# Reading substitutions in a minibinder interface

The target is a Glyoxalase/Bleomycin resistance protein/Dioxygenase superfamily protein from Actinomycetes.

Target sequence: MSEASFAASLLHPGFYKLGYVTNDREQAIDVLTEQLGVEEFVPFEPSFTVTTADGRTGPASLRCAFSAGRELFLEVLQPVDGLVDVFTEFLTGGEDFQLVFHHVAVIVDDLAAVKRSAAALGMTPAIEAHLPTGMSFTYLKLPGLGHYVEHDQYDGDSRAFLDGVRDREIAPG

Starting binder: HTLKEFLAELREVRDIVAGFIAIFKARLEKNAGADLSEAELMKNPLYRILKNQHAALKGDIATVKAAMKALGIEDDNPGDDN

Backbone model:
Amino acid sequence: MSEASFAASLLHPGFYKLGYVTNDREQAIDVLTEQLGVEEFVPFEPSFTVTTADGRTGPASLRCAFSAGRELFLEVLQPVDGLVDVFTEFLTGGEDFQLVFHHVAVIVDDLAAVKRSAAALGMTPAIEAHLPTGMSFTYLKLPGLGHYVEHDQYDGDSRAFLDGVRDREIAPG
Amino acid sequence: HTLKEFLAELREVRDIVAGFIAIFKARLEKNAGADLSEAELMKNPLYRILKNQHAALKGDIATVKAAMKALGIEDDNPGDDN
């Protein structure tokens, strides 16, 4: 099996989110709403335990926001602390505002199968996590793509927050 | 056929970003009171961010089309990418 055809087996349909990294969440929200007409964002500040490709396990803290009322979510993500190199590698150390396309996200039924396929190609996720809510994810840098693909598995009612934001049932903060 | 679906989704996302570019271009031209050349538009940092994202998605589309060709999978919309 050629490397191109095997890497293609990791390309899952089901895009639901475009992710940007930024050094200033509030300015990124202002840009997207005021300049591009995105109606509003719901901010939130997740903190969770991740495992990195080199086997370290520890916290990651972020300042995030999701666009409200869209089928395709726009995500703004400001890395704050912990094991966040997967995000900060797209940013410079300067103070100028940055907003950088970082990932697309897909929903998958079987994240373990995605991880096995990646391992068969010698790839380890840059980060992965399994959250107590029942959401699990990996970030993979696939050959030939200039950004990450996030593969997300939602078990139980772990989508409730996302669905509430899409359906405008959760007020902007 | 999974690759066909993935390619279709990439094309939809590319078109959404193209819509953002069109919206922002129109705002810049309204503020300037004139049509702006691409060189003038590229001076704006947000315009460049959107153009770079659009270019990244076009690269993704090209990568997937190359993989489909290598696998003998026909692209149902070969002219869609210009």

All structures and binding changes here are computed rather than measured, and reflect how a prediction model rates each variant's interface.

## E9S

What happens when glutamate 9, in the binder's first helix, becomes serine?

Result: The modelled interaction gets much stronger, and E9S becomes the working design. Serine still meets target P13 and F15 and hydrogen-bonds to the G14 backbone, though glutamate's bond to the F15 backbone goes. Binder I16 also gains contact with target L72. A small, uncharged side chain probably fits more easily against this loop.

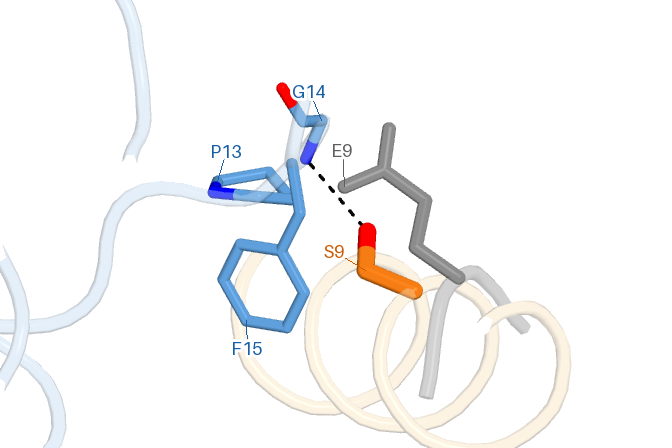
E9S beside target P13, G14 and F15, with the old side chain gray, the new one orange and target residues blue. Throughout, dashed lines are the polar contacts of just the one model drawn; the text follows the consensus of the predictions, so the two can differ.

## I16M/R27Q

How does the first helix respond to I16M/R27Q?

Result: This is a predicted loss. Methionine reaches target L18 as well as L72, but glutamine only grazes target E34 and Q35, where arginine rested against Q35. Binder V13 also loses target F15, and binder A56 loses target F101. Either substitution could be responsible.

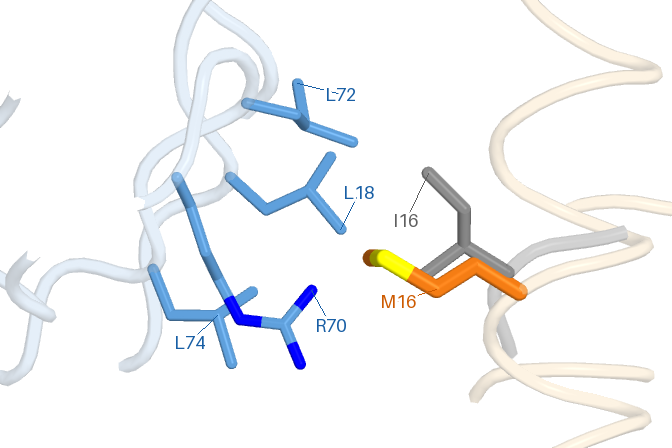
I16M with target L18, R70, L72 and L74.

## R27S/D60Y

What about R27S/D60Y, which shortens one side chain and puts a ring on the third helix?

Result: The modelled interaction gets much weaker. Tyrosine keeps aspartate's contacts with target L145 and H147 and adds hydrogen bonds to the G146 and H147 backbone. However, serine 27 has no lasting partner, binder T63 leaves target G144, and binder A56 leaves target F101. Extra hydrogen bonds at one spot need not improve the whole interface.

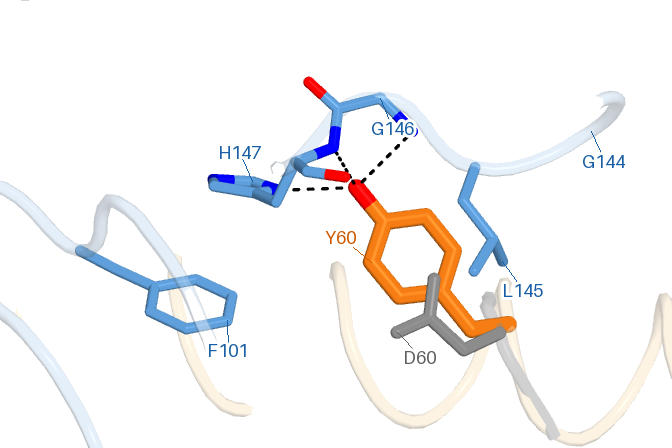
D60Y with target F101 and G144 through H147.

## R27E/D60E

Suppose both positions become glutamate, as in R27E/D60E: what follows?

Result: A large predicted loss follows, and the binder cannot be placed reliably. Reversing the charge beside target Q35 may matter, as may lengthening the acid that bonds to target H147, but there are no dependable contacts to decide.

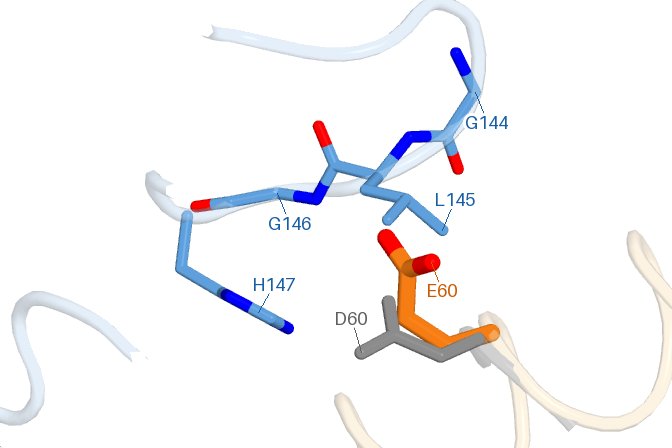
D60E laid onto the earlier design's pose, beside target G144 through H147.

## Q53V/T63S

What does Q53V/T63S do by shrinking two side chains on the third helix?

Result: Predicted binding falls sharply, leaving the pose uncertain. In the working design, Q53 hydrogen-bonds to target Y20 and lies against F101, while binder T63 bonds to the target's G144 backbone. Serine retains a hydroxyl, whereas valine has no polar group, so Q53V is the likelier cause, though it is not tested alone.

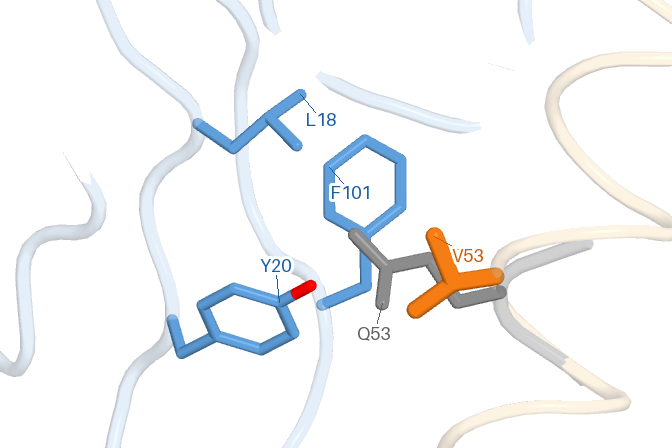
Q53V with target L18, Y20 and F101.

## L10Y/I49L

How does L10Y/I49L fare, pairing a new aromatic ring with a change of branching?

Result: The modelled interaction is essentially unchanged, and the mutant is set aside. Tyrosine keeps target F15, reaches L145 and hydrogen-bonds to H147. Leucine 49 touches target L99 as isoleucine did, while binder A56 loses target F101. There seems to be room for the ring, without a net benefit in this pair.

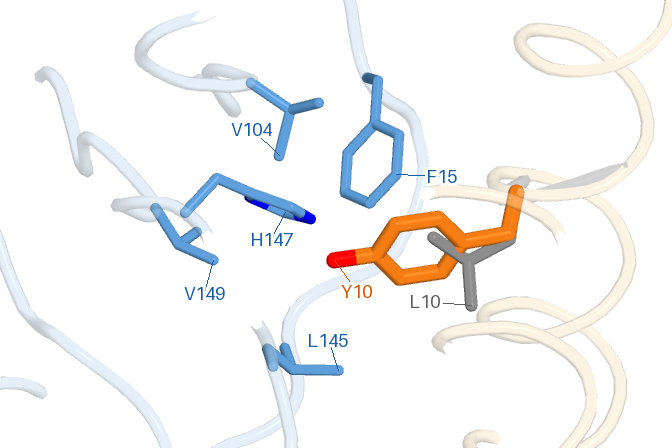
L10Y with target F15, L145 and H147.

## F20M/Q53G

What comes of F20M/Q53G, which removes a ring from the first helix and a side chain from the third?

Result: The predicted loss is large. Binder F20 lay against target L36, V38 and L74, and methionine keeps only L36. Glycine gives up the hydrogen bond to target Y20 and scarcely reaches F101. Both substitutions thin the interface, and glycine may also loosen the helix.

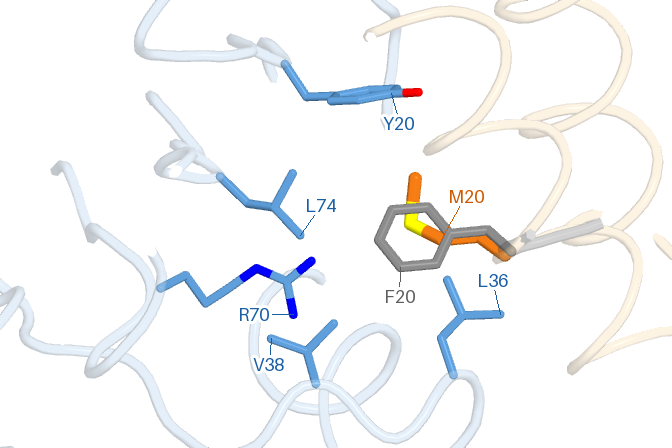
F20M with target L36, V38 and L74.

## L46R

What if leucine 46, early in the binder's third helix, becomes arginine?

Result: The modelled interaction weakens greatly, and no trustworthy pose emerges. Leucine sat against V31, Q35 and L36 on a target helix. That largely nonpolar patch is probably a poor home for a long, charged side chain.

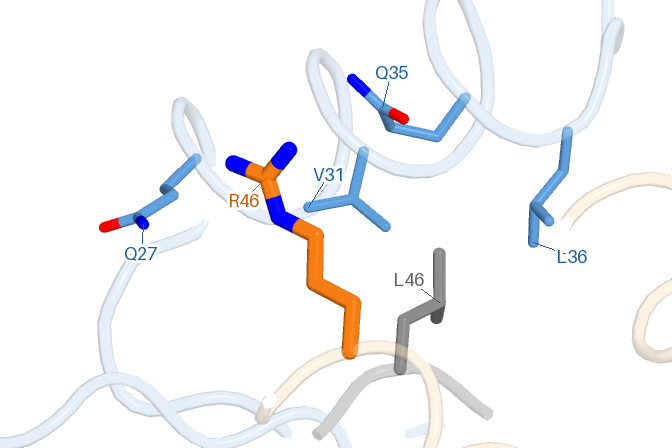
L46R with target Q27, V31, Q35 and L36.

## S9A/R27M

How does S9A/R27M, making two polar positions on the first helix nonpolar, affect the interface?

Result: It brings a large predicted loss, with the binder's placement unresolved. Alanine lacks the hydroxyl that may supply the bond to target G14, and methionine removes the charge beside target Q35. Their effects cannot be separated.

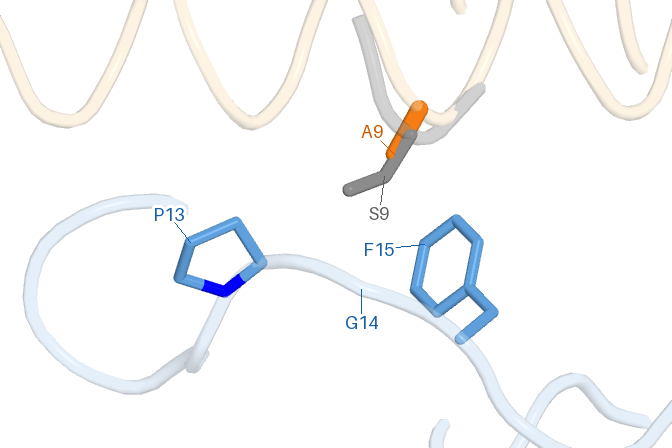
S9A with target P13, G14 and F15.

## F24V

What happens when valine replaces phenylalanine 24 in the binder's first helix?

Result: The modelled interaction gets stronger, and F24V joins E9S in the working design. Valine keeps target L36 but loses Q35, which now hydrogen-bonds to binder N44. Binder L46 gains target L32, while binder F20 and L50 lose target V38 and L36, respectively. Removing the bulky ring may let the binder settle differently against this helix.

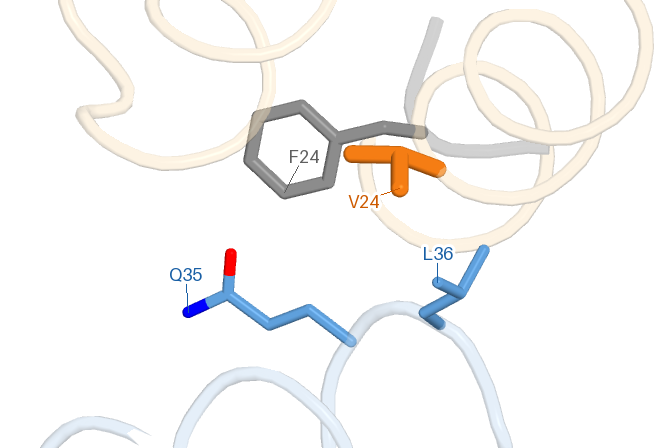
F24V with target Q35 and L36.

## L3M/D60P

Where does L3M/D60P lead, with methionine near the binder's start and proline in its third helix?

Result: It leads to a predicted loss. Methionine keeps target L11 and adds A8, but proline retains only target L145, losing the hydrogen bond to H147. Binder A56 and L57 leave target F101, and binder T63 loses its bond to target G144. This cluster of losses suggests that proline disturbs the helix.

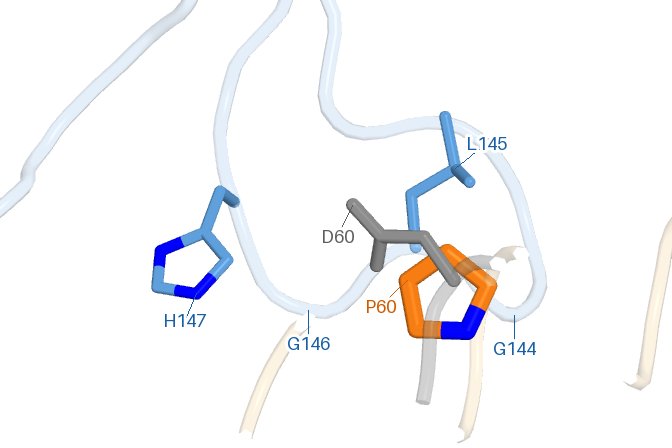
D60P with target G144 through H147.

## V64Y

What is the effect of tyrosine in place of valine 64 on the binder's third helix?

Result: Predicted binding holds about level, so the working design keeps valine. Tyrosine trades target F6 for L11, L145 and a hydrogen bond to the P143 backbone, and the binder's own F6 gains target L142. Meanwhile, binder T63 and A56 lose target G144 and F101, respectively. The changes may simply cancel.

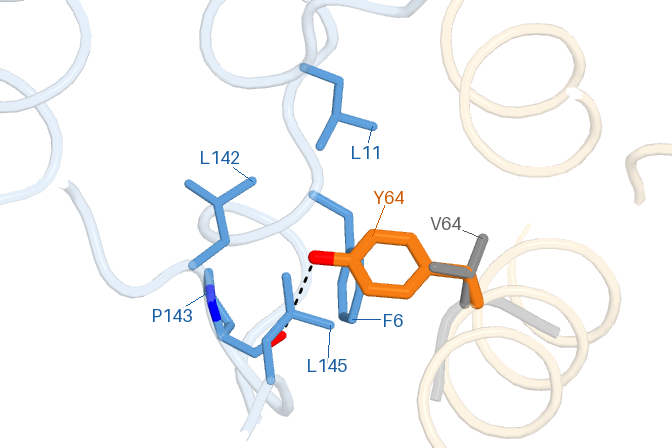
V64Y with target F6, L11, L142, P143 and L145.

## V13I

Does the extra carbon of V13I, in the first helix, make a difference?

Result: There is no appreciable predicted change, and valine stays. Both side chains touch target F15 and L18, so the added bulk finds no new partner. Binder A56 again loses target F101, a contact that disappears in neutral and weaker mutants alike.

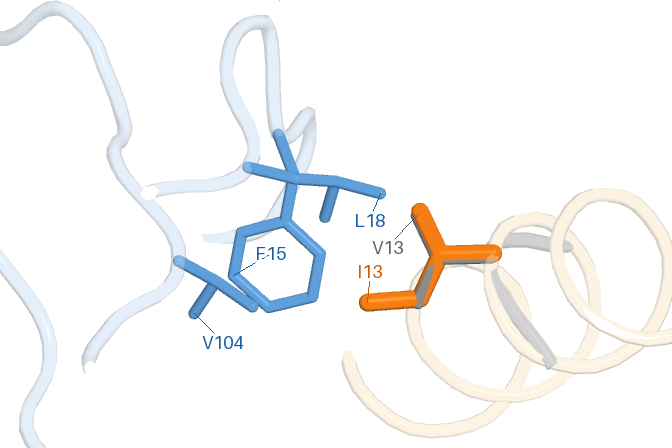
V13I with target F15, L18 and V104.

## I49T/A56I

What does I49T/A56I do, making one third-helix position more polar and another larger?

Result: The pair gives a predicted gain, and both substitutions enter the working design. Threonine keeps target L99, hydrogen-bonds to its backbone and reaches Y20. Isoleucine 56 spans target F101 and G146. Binder P45 gains target F97 and binder D60 bonds to the target's G146 backbone, although binder L46 loses target Q35. The new hydrogen bonds and fuller packing may both contribute.

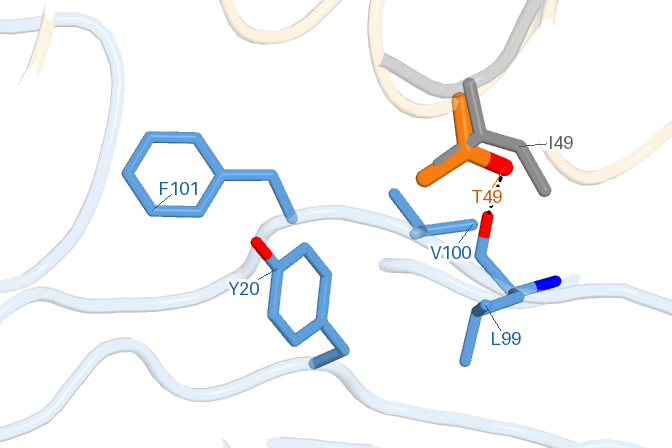
I49T with target Y20, L99, V100 and F101.

## V24N/A66K

How does V24N/A66K fare, placing an amide on the first helix and a charge on the third?

Result: The modelled interaction stays about the same, and neither substitution is kept. Asparagine exchanges valine's packing against target Q35 and L36 for a hydrogen bond to the Q35 backbone, and binder L46 regains that glutamine. Lysine loses alanine's contact with target E3 and finds no stable replacement.

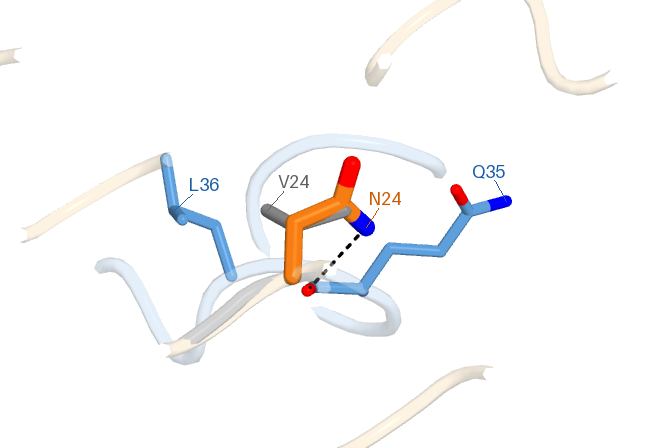
V24N with target Q35 and L36.

## What the target wants from a binder

Which design ranks highest overall? It is E9S/F24V/I49T/A56I, with a confidently modelled interface and a large predicted gain over the start.

Final sequence: HTLKEFLASLREVRDIVAGFIAIVKARLEKNAGADLSEAELMKNPLYRTLKNQHAILKGDIATVKAAMKALGIEDDNPGDDN

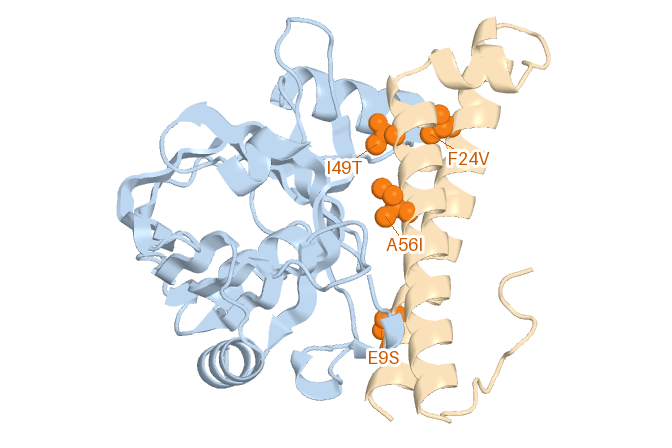
The whole final complex, with the target pale blue, the binder pale orange and side chains that differ from the start as orange spheres.

The predictions favor a mostly nonpolar face formed by the binder's first and third helices. Binder F6, L10 and V13 gather around target F15, binder F20 covers target L36 and L74, and binder L46 meets target V31 and L32. Compact side chains are favored at two positions: serine at 9, against the target's P13–F15 loop, and valine over phenylalanine at 24, where asparagine also appears tolerated.

Polar side chains suit positions with a hydrogen-bond partner: binder Q53 with target Y20, binder D60 with target H147, and binder R27, T49 and T63 with the target backbone at E34, L99 and G144, respectively. Threonine 49 is favored together with isoleucine 56, which rests on target F101.

The predictions argue against arginine at binder position 46. They also suggest keeping binder R27, Q53 and D60, since every mutant replacing one of them fares worse, although each carries a second substitution. Added bulk at 10, 13 or 64 brings no predicted gain in the mutants tried, even where it makes new contacts.